# Mutations in a nanobody modelled against a phasin

The starting design was a nanobody (VHH) of 118 residues, modelled against a helical stretch of phasin from a Pseudomonadota bacterium.

Target: MVNNMDVQKLSQESLDRAMRWFGDWNKNWQAIANEISDYSKRSFEQSTKAFEKLLSAKSMEQAIEIQTDYARRACEDYLQEMTKLGNMYANFAKEVYKPLDTGN

Starting design: QVQLQESGGGLVQPGGSLRLSCIASGRTSSIEVVGWFRQVPGKERTFVSGISWDLGIAYYVNSVKGRFTISRDRAKNTVYLQMNSLKPEDTAVYYCAAMLDDEDYAYWGQGTQVTVSS

Modelled complex:
């Protein structure tokens, strides 16, 4: 039978580990929130630039080119962002289950 | 260093409600997360719910999900645990814990007794 000091020490370490786990859970949420915010800012800036170019377009052909280029870039950026967020969520899921899946 | 003080415990009938408060003082600007734990005499202290200090995102264990709500008021340095639909199984000493962003050990309050009995 483990003495009282050893049991109390293990329980205290376990409690600190649980709180650190929750701290890491929080950091993963912060990273996701920051990435969404950064993407939103970049997306807004790109749409603003496209709108300004469109206001300065001197032909229908130029306007179509501006819209086509913006749409292509926006689609590429969206797919890259979805991939990046997907990877972040996958890593987050691994961190959430780490202490629960160990044979401790 | 952070100091935590719980309050709001008491005796309540099954199905009743209680609201626990945890007031933090000291290095409160460095708080990363705050959690609630509970302990039944003779058993280990177990995690109940937690909240992100900056984001306010909550986490709950399955046994309390839908019945308990954690929240925080950063202006008052206070975390709340609203406990609804209380069951006799919820009887325990409830502890507030905080983790700072630059440390690997938690700070604890003294605990507040919650008793759910007929």
């Amino acid at each position: 039978m483990v003495n009282n000091m050893d049991v109390q020490k293990l329980s205290q370490e376990s409690l600190d580990r649980a709180m650190r786990w929750f701290g890491d859970w929080n950091k993963n949420w912060q990273a996701i929130a920051n990435e969404i915010s950064d993407y939103s800012k970049r997306s807004f800036e790109q749409s603003t630039k496209a709108f300004e170019k469109l206001l300065s377009a001197k032909s229908m052909e130029q306007a179509i080119e501006i819209q086509t280029d913006y749409a292509r870039r926006a689609c590429e950026d969206y797919l890259q962002e979805m991939t990046k967020l997907g990877n972040m969520y996958a890593n987050f899921a691994k961190e959430v289950y780490k202490p629960l899946d160990t044979g401790n | 260093q952070v100091q935590l003080q719980e309050s709001g415990g008491g005796l309540v009938q099954p199905g009743g409600s209680l609201r626990l408060s945890c007031i933090a003082s000291g290095r409160t600007s460095s708080i990363e997360v705050v959690g609630w734990f509970r302990q039944v005499p003779g058993k280990e202290r177990t995690f109940v719910s937690g909240i992100s200090w900056d984001l306010g995102i909550a986490y709950y264990v399955n046994s309390v999900k839908g019945r308990f709500t954690i929240s925080r008021d950063r202006a008052k340095n206070t975390v709340y645990l609203q406990m609804n639909s209380l069951k006799p199984e919820d009887t325990a000493v409830y502890y507030c814990a905080a983790m700072l962003d630059d440390e690997d050990y938690a700070y604890w309050g003294q605990g507040t007794q919650v008793t759910v009995s007929s």

Numbering is sequential along each chain, rather than following an antibody scheme. All structures were computed, and effects on binding were inferred from those models, not measured.

The binder's framework residues F37, R45 and W108 gathered around target L15. CDR3 covered target D16, M19 and R20, CDR1 lay over the middle of the site, and CDR2 reached target W21, F22, W25, N26, W29 and Q30. Binder E32 and D104 both formed salt bridges with target R20.

## I57S and A97G

With I57S and A97G, predicted binding was weaker than for the starting design. In CDR2, I57 had packed against target W25 and W29, while A97 in CDR3 had touched target M19. No reliable pose emerged, but both mutations removed nonpolar surface, which may explain the loss.

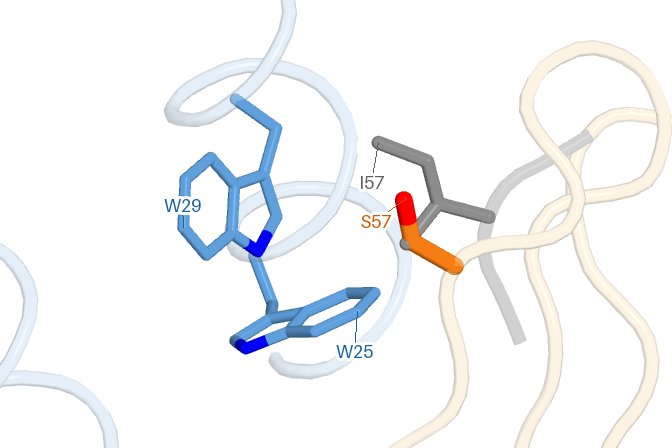
I57S beside target W25 and W29, with the old side chain gray, the new one orange and target residues blue, as in all close-ups. In every panel, a dashed line is a polar contact in that particular model; only those that persist from model to model count as bonds in the text.

## V33R, S52T, I57L and Y59L

The design carrying V33R, S52T, I57L and Y59L scored far below the running best. V33 in CDR1 had rested on target F22, G23 and N26, and S52 in CDR2 had hydrogen-bonded to N26. I57 and Y59 had covered the target's aromatic residues. The binder could not be placed confidently, though a long, charged arginine seemed ill suited to valine's small niche.

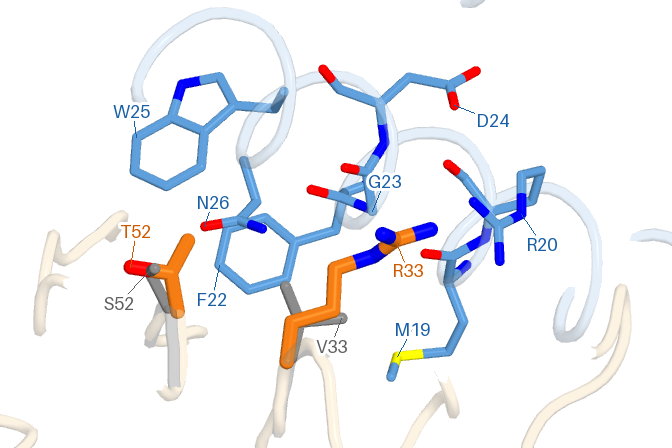
V33R and S52T laid onto the earlier pose, near target F22, G23 and N26.

## E32D, V33G, I57F and A106S

Combining E32D, V33G, I57F and A106S made predicted binding much weaker. Aspartate shortened the side chain that had reached target R20, and glycine removed the one lying over target G23. I57 had met the target's tryptophans, and A106 in CDR3 its D16 and M19. With an uncertain pose, the four effects could not be separated.

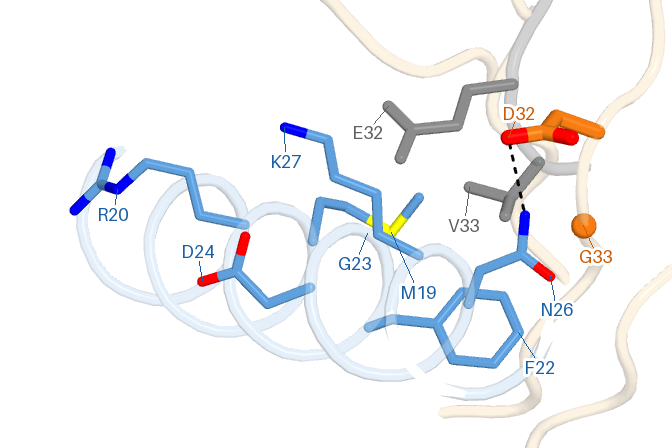
E32D and V33G near target R20, F22, G23 and N26.

## V33L and A97I

V33L with A97I was predicted to bind far more weakly. Both mutations kept nonpolar chemistry but added bulk, at target G23 and M19 respectively. No dependable pose resulted, perhaps because these close contacts left little spare room.

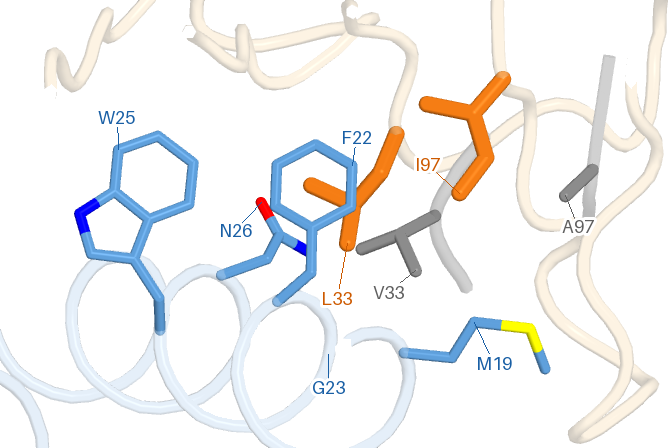
V33L and A97I near target M19, F22 and G23.

## G50L and D104I

G50L and D104I together scored below the running best. In CDR2, L50 packed on target F22, which glycine had only grazed, but I104 in CDR3 gave up the salt bridge to target R20. Binder E32 and D101 gained salt bridges to target K27, and Y105 met target D16. However, I57 lost both its tryptophan contacts and Y59 lost target W21, losses that may have outweighed the gains.

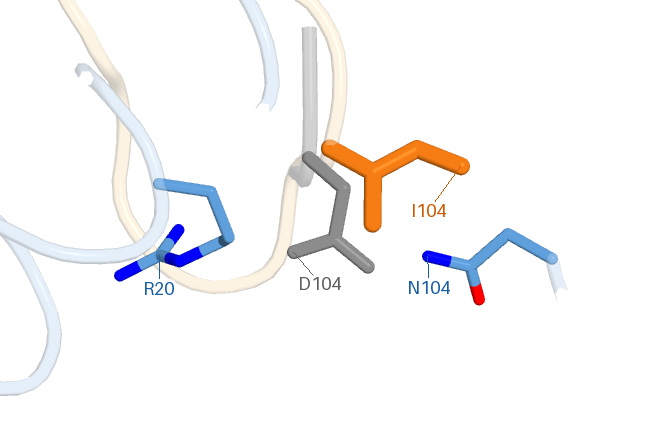
D104I near target R20, with the old binder laid onto the new pose.

## G50S and I51V

Predicted binding was much weaker after G50S and I51V. Both CDR2 residues had only brushed target F22, and the new design had no trustworthy pose. The contacts did not explain so large a loss.

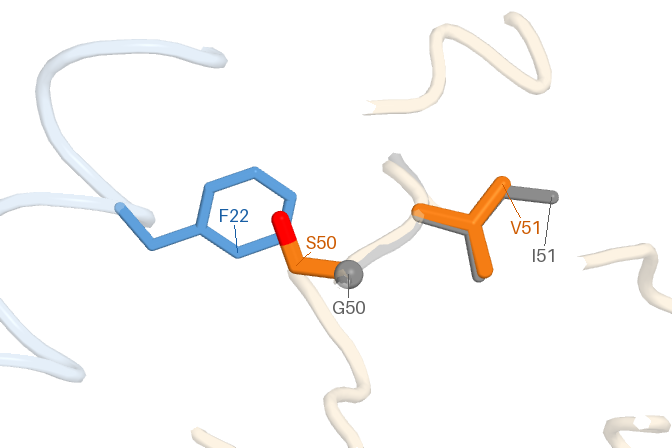
G50S and I51V laid onto the earlier pose, beside target F22.

## G50L, I51K, S52N and L55A

A design with G50L, I51K, S52N and L55A was predicted to bind more weakly. These CDR2 mutations added bulk and charge near target F22, altered the hydrogen-bond partner of target N26, and trimmed the leucine that had lain on target W29 and Q30. Any could have contributed, as the pose was unresolved.

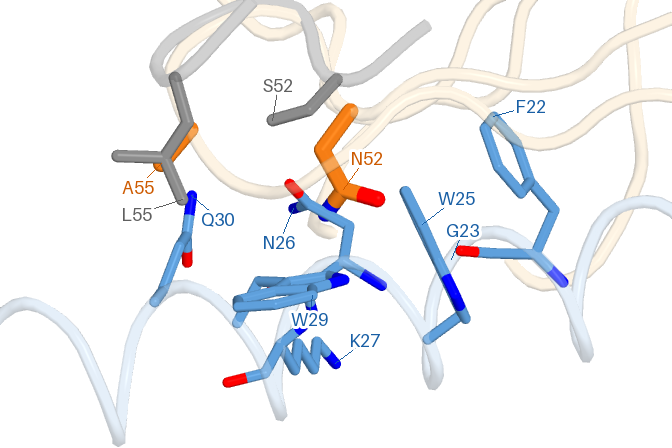
S52N and L55A laid onto the earlier pose, near target N26, W29 and Q30.

## L55F, I57F, M99L and A106S

With L55F, I57F, M99L and A106S, predicted binding was stronger, and this design became the running best. F55 traded target W29 for A33 while keeping Q30. F57 retained target W25 and W29 and added Q30, its ring offering a broad face to the tryptophans. In CDR3, L99 kept methionine's contacts with target M19 and R20. S106 preserved the backbone hydrogen bond to target D16 and added a second hydrogen bond, as a hydroxyl can beside a carboxylate.

Elsewhere, binder F47 and S52 gained packing on target F22 and N26, respectively. E32 now lay against target K27, and D104 held target R20 through packing and a backbone hydrogen bond. No single mutation could be credited. I57F and A106S had also appeared in a much weaker design, so their value probably depended on the accompanying changes.

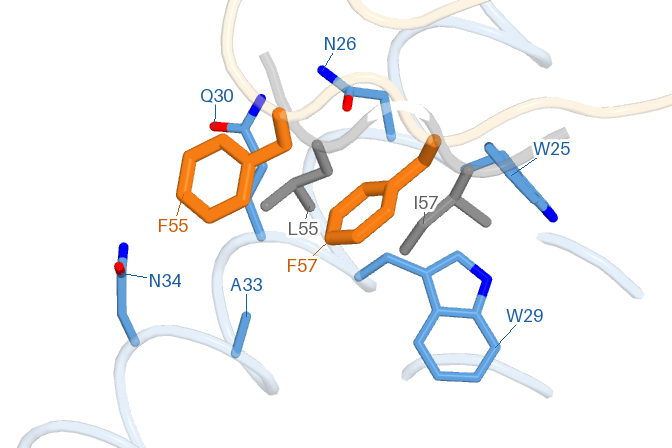
I57F and L55F beside target W25, W29, Q30 and A33.

## S52F and S106E

S52F plus S106E scored far below the new running best. The mutations replaced two small hydrogen-bonding side chains, putting a ring by target N26 and a negative charge by target D16. Crowding and repulsion were plausible causes, although no reliable pose was available to show them.

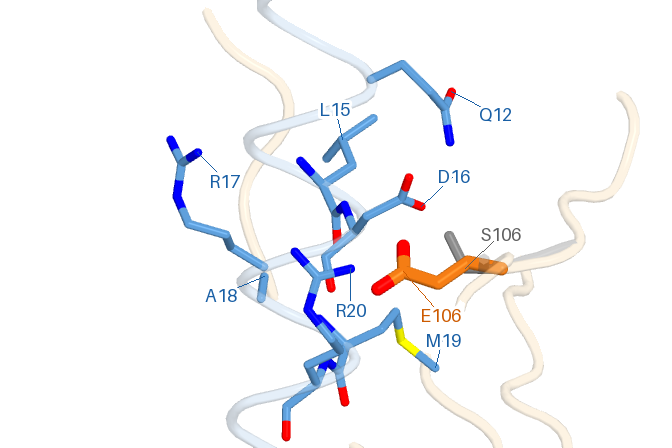
S106E laid onto the earlier pose, near target D16 and M19.

## E32L and V33L

The CDR1 pair E32L and V33L was predicted to bind much more weakly, and its placement was uncertain. E32L removed an acid beside target K27. V33L had now featured in two large losses, consistent with limited space over target G23.

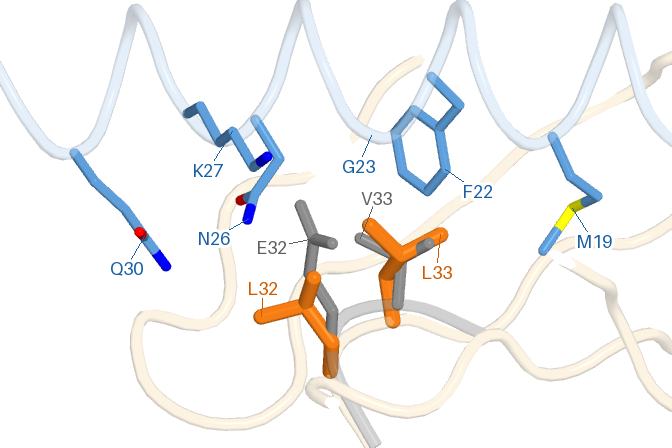
V33L and E32L near target F22, G23, N26 and K27.

## G50K, S52T, F55W and D104P

G50K, S52T, F55W and D104P left predicted binding far weaker. Three CDR2 side chains grew, facing target F22, N26 and the Q30/A33 patch. Proline also constrained the CDR3 backbone where it had hydrogen-bonded to target R20. Without a credible pose, the cause remained open.

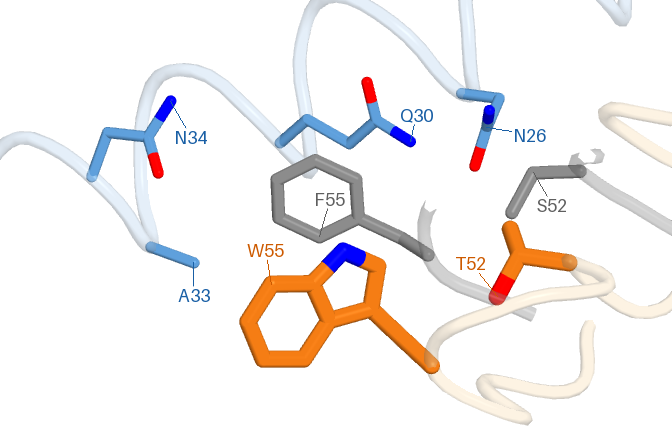
F55W and S52T near target N26, Q30 and A33.

## Y105R and S106R

With Y105R and S106R in CDR3, the design scored far below the running best. Y105 had skimmed target D16, while S106 had bonded to it and packed on target M19. Arginine might complement that acid, but no confident pose formed, possibly because of its bulk or the nearby positive charge of target R20.

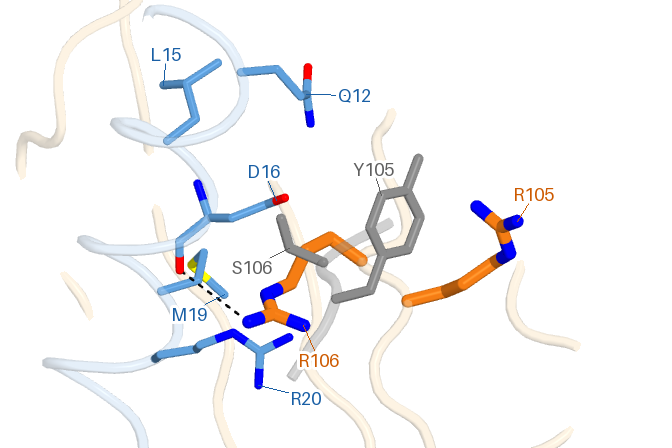
S106R and Y105R near target D16, M19 and R20.

## E32Y, V33Y, S52E and A98L

Predicted binding was far weaker with E32Y, V33Y, S52E and A98L. All four enlarged side chains, three along the target's F22 to K27 stretch and one, in CDR3, at the edge of target M19. The pose was undetermined, but crowding was again plausible.

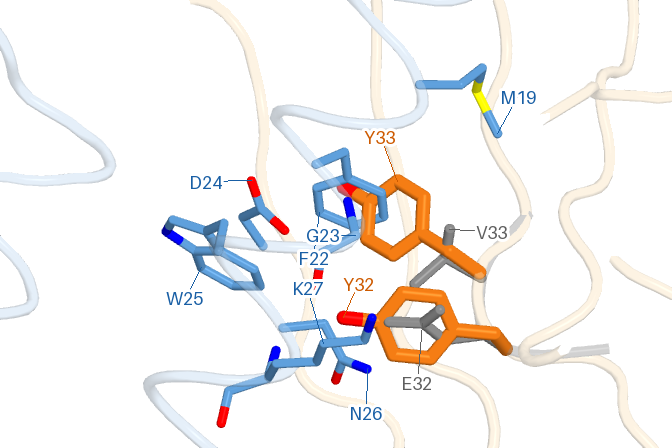
V33Y and E32Y laid onto the earlier pose, near target F22, G23, N26 and K27.

## V34P, A97T, L99S and Y105R

The combination of V34P, A97T, L99S and Y105R was predicted to bind far more weakly. A97 and L99 had given target M19 nonpolar cover, which hydroxyl side chains would probably provide less well. V34 and Y105 had made only glancing contacts, though proline could have distorted CDR1. No dependable pose was found.

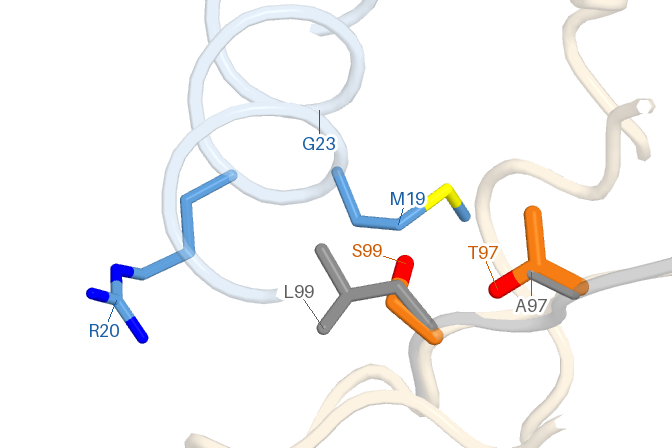
L99S and A97T laid onto the earlier pose, near target M19 and R20.

## S52G and F55Y

S52G with F55Y was predicted to bind more tightly and became the running best. Y55 kept the packing on target Q30 and A33 and also reached N34, forming a hydrogen bond that phenylalanine's side chain could not offer. G52 gave up the hydrogen bond to target N26 and barely met the target. That bond was therefore dispensable in this model, although the two mutations were not tested separately.

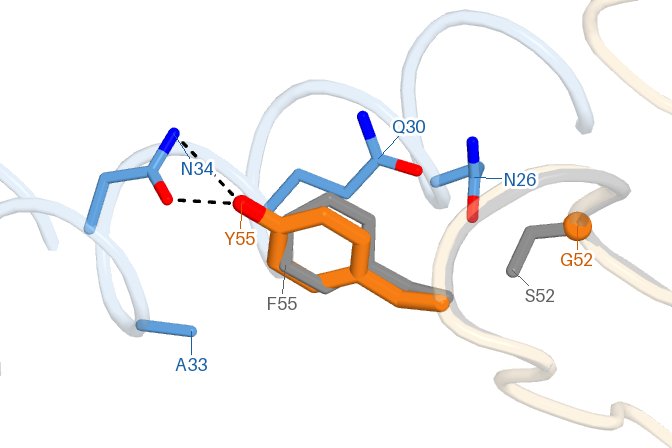
F55Y and S52G near target N26, Q30, A33 and N34.

## I51E, Y55S, Y59W and A97W

I51E, Y55S, Y59W and A97W gave a design that scored far below the running best and could not be positioned reliably. Serine removed the ring that had reached target N34, and glutamate introduced charge near target F22. The tryptophans may have overfilled the sites at the target's aromatic cluster and M19.

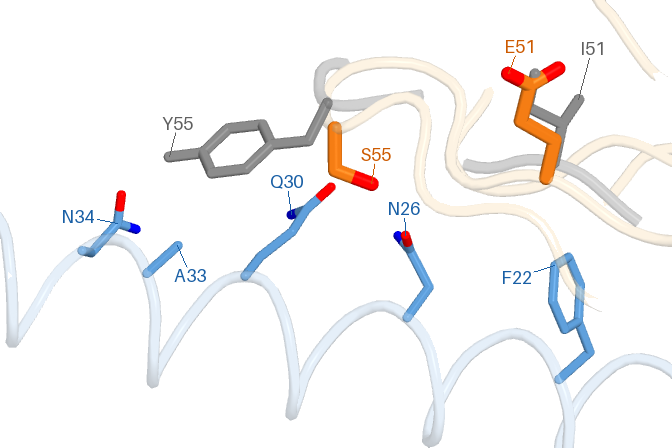
Y55S and I51E laid onto the earlier pose, near target F22, Q30, A33 and N34.

## D54S, A58S, Y59F and S106L

With D54S, A58S, Y59F and S106L, predicted binding was weaker. Positions 54 and 58 in CDR2 stayed peripheral, and F59 kept tyrosine's contacts with target W21, F22 and W25. L106 packed on target D16 and M19 but lost both hydrogen bonds to D16, a likely contributor. Binder F37, Y55 and A97 also lost packing on target A18, N34 and M19, respectively.

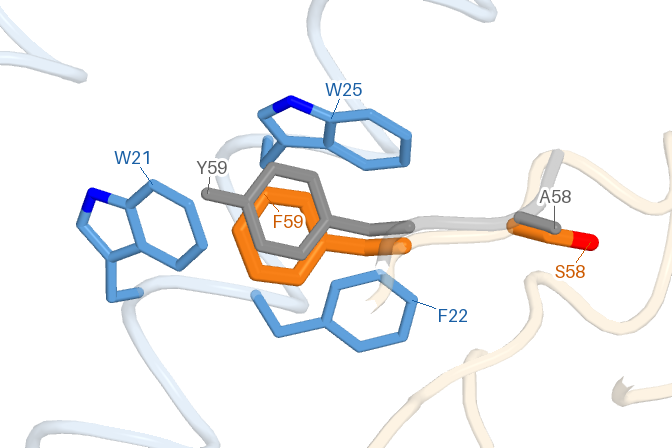
Y59F and A58S beside target W21, F22 and W25.

## Final design

The best design overall carried S52G, L55Y, I57F, M99L and A106S. It scored far above the start, with a moderately confident predicted interface.

Final design: QVQLQESGGGLVQPGGSLRLSCIASGRTSSIEVVGWFRQVPGKERTFVSGIGWDYGFAYYVNSVKGRFTISRDRAKNTVYLQMNSLKPEDTAVYYCAALLDDEDYSYWGQGTQVTVSS

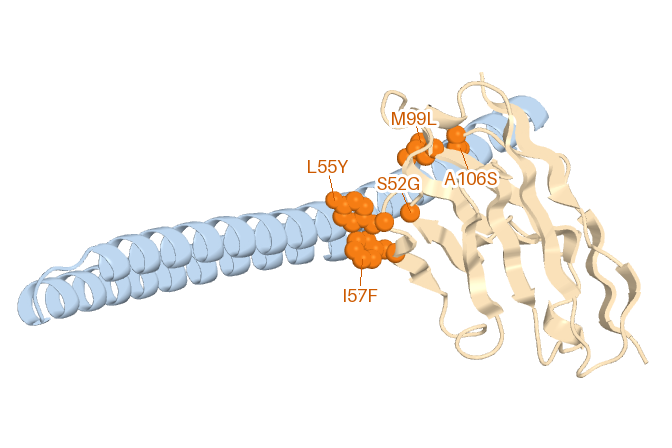
The final complex, with the target pale blue, the binder pale orange and side chains differing from the start as orange spheres.

## What the target wants from a binder

The predictions favored an aromatic CDR2, with Y59 on target W21, F22 and W25, F57 on W25, W29 and Q30, and Y55 hydrogen-bonded to N34. Around target L15 and M19, they favored mostly nonpolar packing from binder F37, R45, W108, A97 and L99. Polar contacts completed the interface, pairing binder S106 with target D16, the D104 backbone with target R20, and E32 with target K27.

Compact residues were preferred at close approaches: valine at binder position 33, glycine at 50, glycine or serine at 52, alanine at 97 and serine at 106. Every design that enlarged one of these side chains beyond those sizes scored lower, as did those that stripped nonpolar surface from 33, 55, 57, 97 or 99. The predictions argued against both kinds of change, although mutations always came in groups and each positional preference remains an inference.